Student: Which surface of the target, the propanediol/glycerol family dehydratase medium subunit, does this nanobody cover?

Target: MELTNELIEQITRLVVKELNKKAPIINKDDSDNKQYDSIFRDIQKSKRGMNRKEVVIGIGPAFGNVIKKTINDLEHVKVIKEIMAGIEEEGMLPRVIRVNKTSDVAFIGKEAANMSGSGVSIGIQSKGTAIIHQRDLYPLTNLELFPQAPLLTLDIYRQIGKNAARYAKGVQVKPIESKNDFTVRAKYQVKAALMHTRETEFVVTAKNSVDIGLI

Starting nanobody: EVQLLESGGGEVQPGGSLRLSCAASGFSISDQAMSWYRQAPGKQREWVSTIGLFGGLHYAESVKGRFTISRDNAKNTLYLQMSSLRAEDTAVYYCAAPNPGLLGSFGMNPEYYLYWGQGTLVTVKP

Predicted starting complex, target first:
Amino acid sequence: MELTNELIEQITRLVVKELNKKAPIINKDDSDNKQYDSIFRDIQKSKRGMNRKEVVIGIGPAFGNVIKKTINDLEHVKVIKEIMAGIEEEGMLPRVIRVNKTSDVAFIGKEAANMSGSGVSIGIQSKGTAIIHQRDLYPLTNLELFPQAPLLTLDIYRQIGKNAARYAKGVQVKPIESKNDFTVRAKYQVKAALMHTRETEFVVTAKNSVDIGLI
Amino acid sequence: EVQLLESGGGEVQPGGSLRLSCAASGFSISDQAMSWYRQAPGKQREWVSTIGLFGGLHYAESVKGRFTISRDNAKNTLYLQMSSLRAEDTAVYYCAAPNPGLLGSFGMNPEYYLYWGQGTLVTVKP
Repeated sequence: MELTNELIEQITRLVVKELNKKAPIINKDDSDNKQYDSIFRDIQKSKRGMNRKEVVIGIGPAFGNVIKKTINDLEHVKVIKEIMAGIEEEGMLPRVIRVNKTSDVAFIGKEAANMSGSGVSIGIQSKGTAIIHQRDLYPLTNLELFPQAPLLTLDIYRQIGKNAARYAKGVQVKPIESKNDFTVRAKYQVKAALMHTRETEFVVTAKNSVDIGLI
Repeated sequence: EVQLLESGGGEVQPGGSLRLSCAASGFSISDQAMSWYRQAPGKQREWVSTIGLFGGLHYAESVKGRFTISRDNAKNTLYLQMSSLRAEDTAVYYCAAPNPGLLGSFGMNPEYYLYWGQGTLVTVKP
């Protein structure tokens, strides 16, 4: 179980490789009024929703900005649209917010749940790791957790939306079958760590969540 | 530029039916949530119905079962089919579109609707 030192070394090598791609400068606050090349735009400061049919989707700080695809190359726009479609198919109302203060999927989900009119949310990191969360749960728990992003398809993301809406309605939910594929985990673990590290560089702990739209 | 033009209002007897239309230009109605609102004289503007980004249908309780929202993507037109009309349905009816590209189906929250039509009057006779 000495993965931390090996992972740090692997992260260092890949971080250097990513820096050689002329990555944008980071460590900015919202007072700098700077936007990276993004498929989303900030619309307004998020407010707690009042509609009990609402299910909020929280996206991580780099989602659709510097990082535009999940670890298995699903476009972020398509992923969000599938989740929203799943919510709507269950008769509920989706809203998408960016959570700026953390890159942890559980805390992203918890922040979104606090904003959600139903109290149920979905959190998603730029690499694609997802959670279904609920306002009354401790931050590091979940209704469902989807930790192996390389195994998540657009169909699964749509089903995640449907399940979140069903939790919000208080009906019986069949959890999505969780796969644990050790070969996939080993193949992607360094890339997953680097994508998470990259997204963490965009965290601004004092910055409020924002409602987002497409450019 | 975004424009919304309502039509189809008029006078009708109680229990009657009308179909309102909202012709949209400057964007595709298939790419956005779209809503109907109404405003009776001296009253606040009231949410009536929303068709969500992915086709989900939502109605205010006061109109549920009597009104049907729909859209025709080929004509870029939003519709509100009203049946079993009552005196309290008398109002100017508005269609509304959100800020282009906004990710959500916002239902009753008028803050998300940037574009509004001029309205079409529906009068249900006493």

Tutor: Its CDR2 lies against a helix and the adjoining loop, while CDR3 reaches across several strands. All the structures and binding effects here are computed, not measured.

Student: Binder P100 hydrogen-bonds through its backbone to target R41. Does P100Q gain or lose affinity?

Tutor: Neither, in the prediction. Glutamine keeps that bond, which presumably needs no particular side chain. The starting design remains our baseline, the best so far.

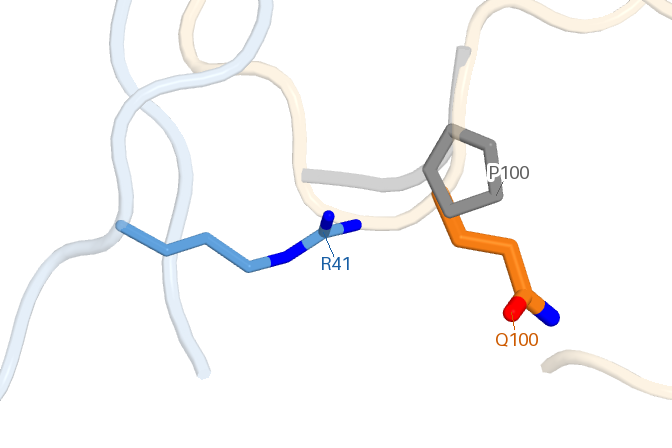
P100Q beside target R41, with the old binder overlaid on the new pose; close-ups show old side chains gray, new ones orange and target residues blue. Dashes in these pictures mark polar contacts in a single prediction; the text goes by what most predictions agree on, which may be fewer bonds.

Student: Binder G55 makes a backbone hydrogen bond to target E88. Is G55K likely to hurt?

Tutor: No, predicted binding stays about the same. The bond persists, and binder S105 gains contact with target L93, but the swap isn't kept.

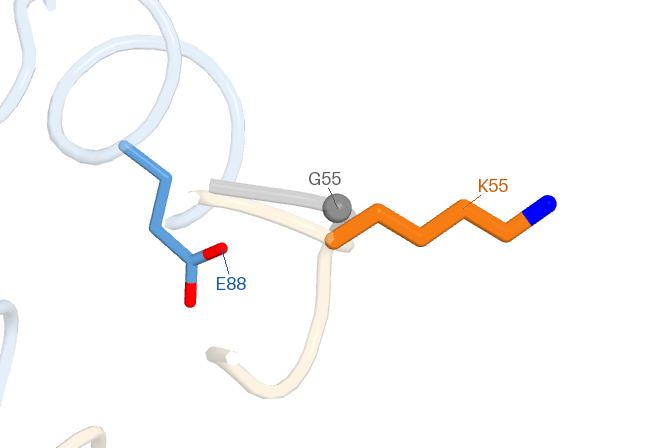
G55K beside target E88.

Student: Binder H58 rests against target G91 and L93. Does the H58Y mutant attach better?

Tutor: Yes, far better in the model, so it becomes the baseline. Tyrosine keeps both contacts, adds target M92 and hydrogen-bonds to its backbone. The longer reach of its hydroxyl probably makes that bond possible.

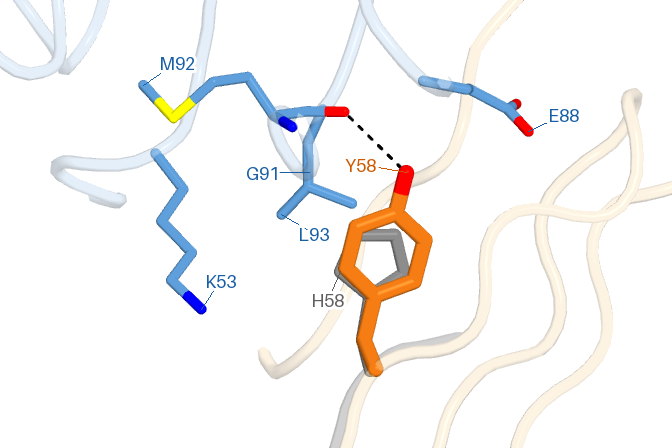
H58Y among target K53, E88, G91, M92 and L93.

Student: Binder N109 has no lasting target contact. Is N109D expected to increase affinity?

Tutor: Yes, an increase is expected, and the swap is kept. Aspartate only grazes target M50, so the contacts don't explain the gain.

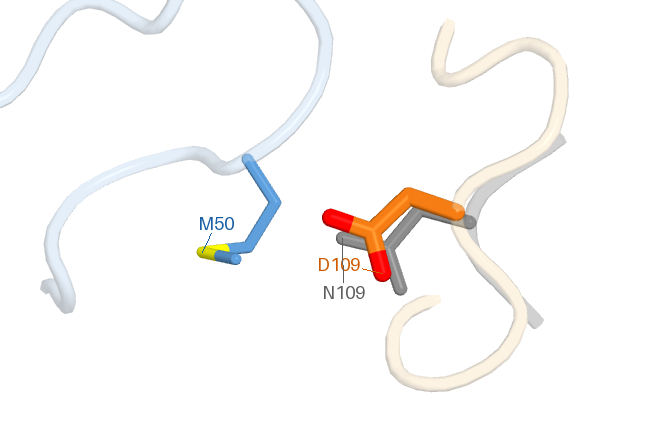
N109D near target M50.

Student: Binder F106 lies against target R95. Does F106Y gain or lose affinity?

Tutor: It loses a great deal of predicted affinity. Tyrosine still meets R95, and binder M108 picks up target N51, but the binder loses N99's bond to R41, S105's packing with P94 and Y112's with R95. The extra hydroxyl may push CDR3 out of place.

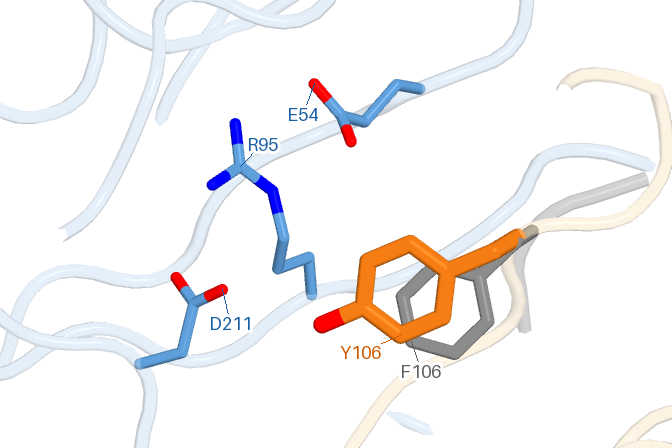
F106Y near target E54, R95 and D211, with the old binder overlaid on the new pose.

Student: Binder L102 touches target I43. Is L102F likely to hurt?

Tutor: No, it is predicted to help, and it joins H58Y and N109D in the baseline. Phenylalanine reaches target Q44 and D211 as well as I43, suggesting that a broad ring covers this patch better.

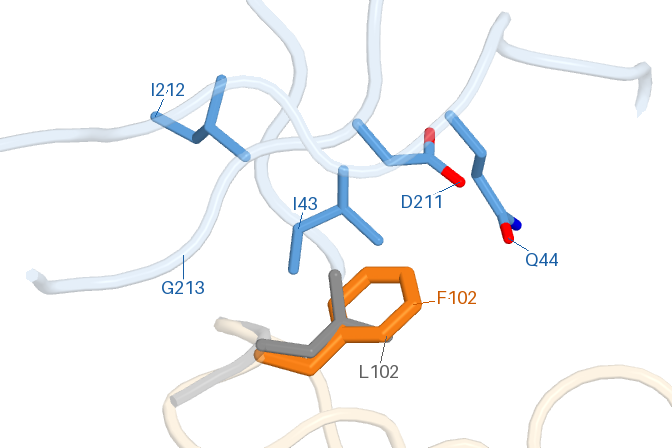
L102F among target I43, Q44, D211, I212 and G213.

Student: Binder G107 just brushes target L93. Is attachment better after G107F?

Tutor: No, the modelled mutant attaches less well. The ring settles on L93, but other contacts reshuffle, with binder L53 leaving target M84 and binder Y112 trading target R95 for Q44. The loop may have to shift to house the bulk.

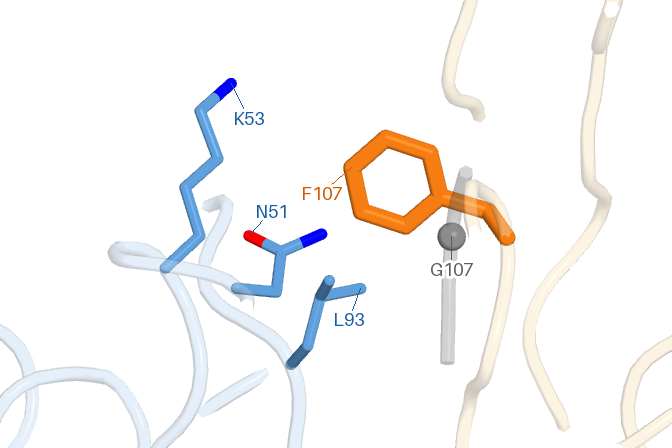
G107F near target N51, K53 and L93.

Student: Binder G52 has only a glancing contact with target E88. Should G52Y increase affinity?

Tutor: No, a large decrease is expected. Tyrosine meets target L93, but binder G55 loses its bond to E88, and binder Y58 loses its M92 bond and G91 contact. The ring probably crowds CDR2.

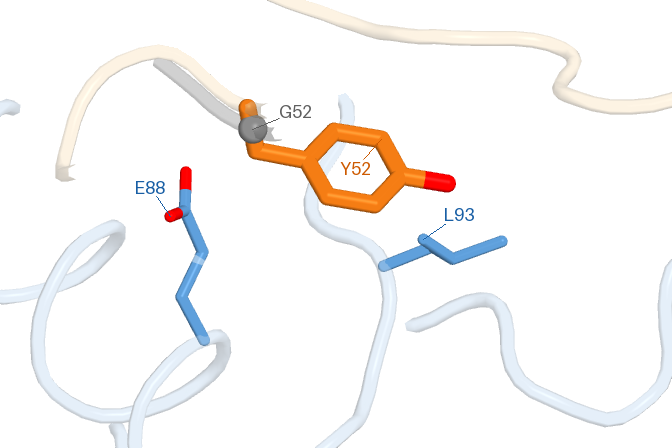
G52Y beside target E88 and L93.

Student: Binder G104 skims target M84, P94 and R95. Which way does G104I move affinity?

Tutor: Sharply down, by prediction. Isoleucine presses against target R95 and D211, while binder N99 and P100 both lose their bonds to target R41. A branched side chain seems to distort this close-fitting stretch.

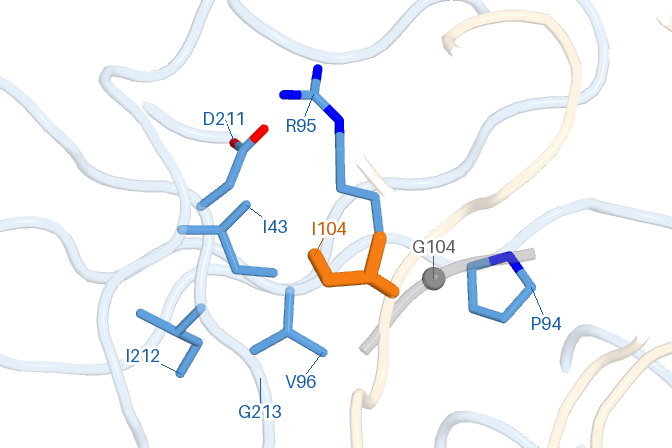
G104I among target residues including P94, R95 and D211.

Student: Back at binder G55, with its backbone bond to target E88, would G55R hurt?

Tutor: No, the computed interaction is about unchanged, though arginine makes only faint contact with E88. Like lysine, it seems tolerated without adding anything, so glycine stays.

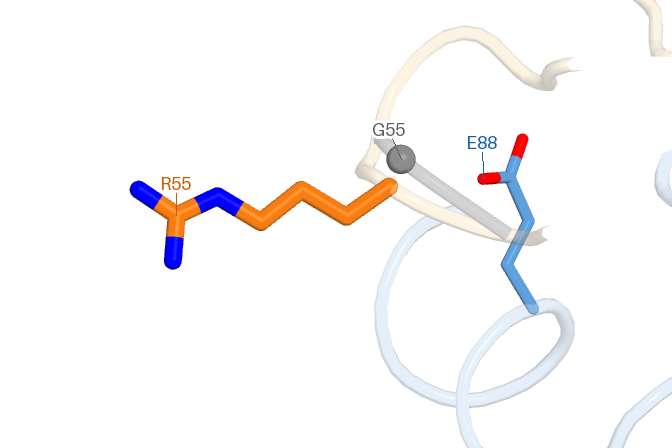
G55R beside target E88.

Student: Binder G101 pairs backbone to backbone with target L214. Does G101L attach better?

Tutor: No, far less well in the model. Leucine keeps the pairing and contacts target R41 and I43, but binder N99 loses its hold on both, and binder L53 leaves target M84. Leucine apparently competes for N99's space.

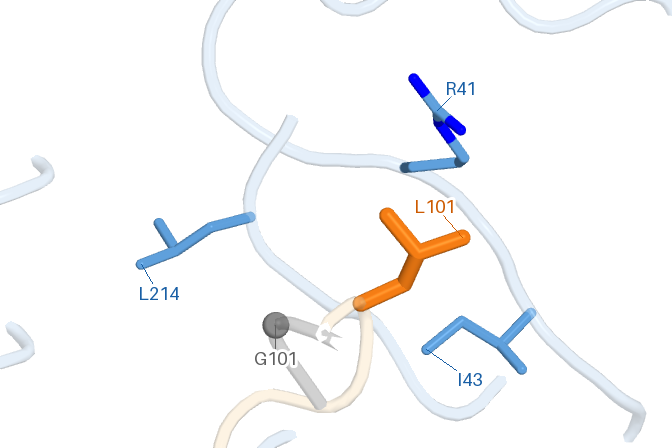
G101L among target R41, I43 and L214.

Student: Binder G56 also bonds through its backbone to target E88. Is G56R expected to raise affinity?

Tutor: No real change is expected, so it isn't kept. Arginine retains that bond, lies along E88 and adds hydrogen bonds to the target backbone at E88 and E89. The cost of immobilizing a flexible, well-hydrated side chain may cancel the benefit.

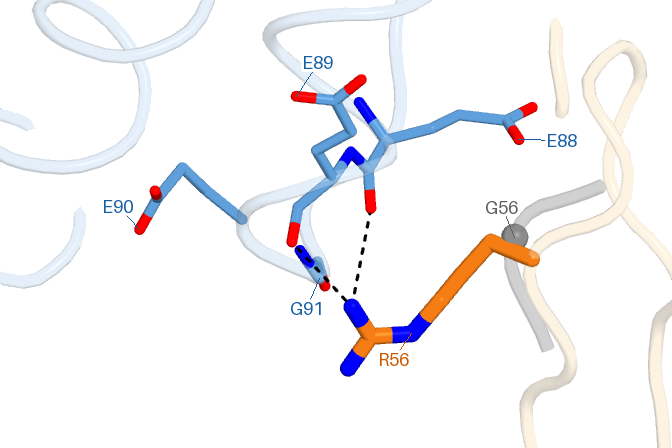
G56R beside target E88, E89, E90 and G91.

Student: Binder S28, in CDR1, makes no consistent target contact. Is S28T a gain or a loss?

Tutor: Neither is predicted, and the baseline stands. Threonine doesn't engage the target either, which is probably why.

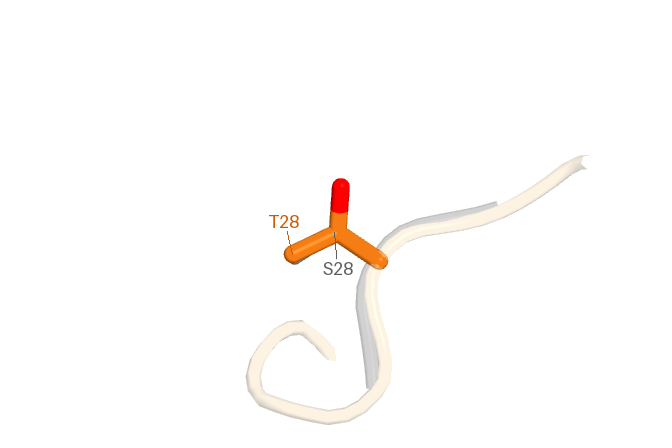
S28T, with no target residue close enough to draw.

Student: Binder Y58 covers target G91, M92 and L93 and bonds to the M92 backbone. Would going back with Y58H hurt?

Tutor: Yes, weaker binding is predicted. Histidine touches all three residues but lacks the hydrogen bond, which points to that bond as tyrosine's advantage.

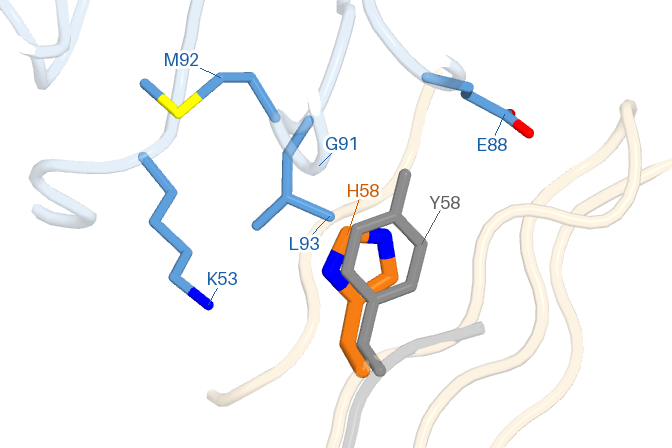
Y58H among target K53, E88, G91, M92 and L93.

Student: Take binder G56 again, backbone-bonded to target E88. Does G56L improve attachment?

Tutor: No, modelled attachment weakens. Leucine keeps the bond and leans on target E88 and G91, while binder Y58 loses its packing against M92. Since arginine is tolerated, the trouble may be a branched, greasy group beside an acidic patch, more than size alone.

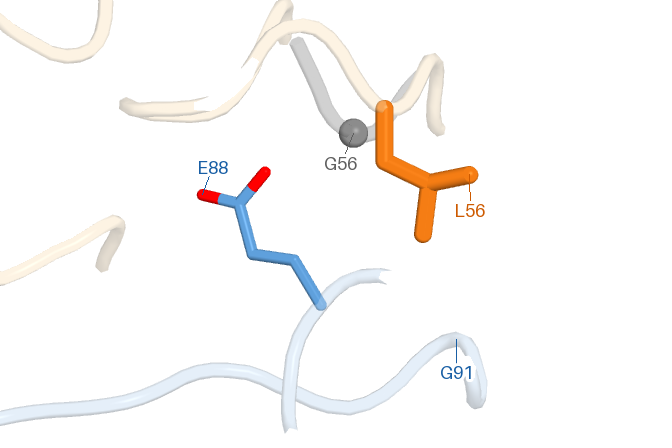
G56L beside target E88 and G91.

Student: Which design comes out best overall?

Tutor: The one carrying H58Y, L102F and N109D. It is predicted to bind far better than the start, with a confidently modelled interface.

Final nanobody: EVQLLESGGGEVQPGGSLRLSCAASGFSISDQAMSWYRQAPGKQREWVSTIGLFGGLYYAESVKGRFTISRDNAKNTLYLQMSSLRAEDTAVYYCAAPNPGFLGSFGMDPEYYLYWGQGTLVTVKP

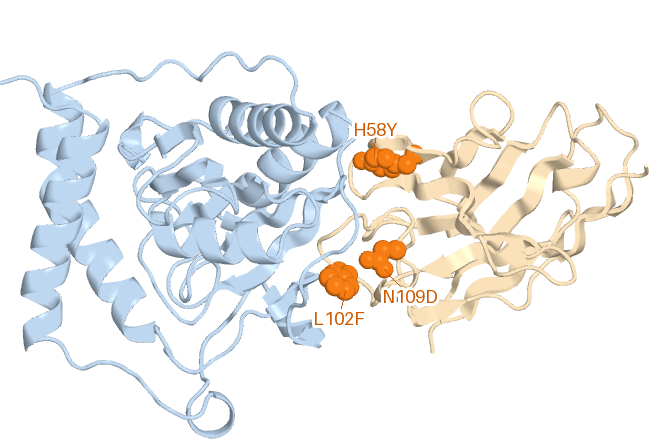
The final complex, with the target pale blue, the binder pale orange and side chains that differ from the start as orange spheres.

Student: So what does this target want from a binder?

Tutor: In CDR2, the predictions favor backbone hydrogen bonds from positions 53 to 56 around target E88, and a tyrosine at 58 reaching the target's M92 backbone. In CDR3, they favor phenylalanine at 102 and 106 and, for unclear reasons, aspartate at 109.

The models also rest binder F54 on the target helix and lodge L103 among hydrophobic target residues, including F40, M84 and V96. The binder's polar N99 and S105 bond to target R41 and E88, respectively. No swap tests those four directly.

The predictions favor keeping binder glycines 52, 101, 104 and 107, and avoiding leucine at 56 and tyrosine at 106. Added bulk at those positions tends to cost contacts elsewhere, even when the new side chain finds some of its own.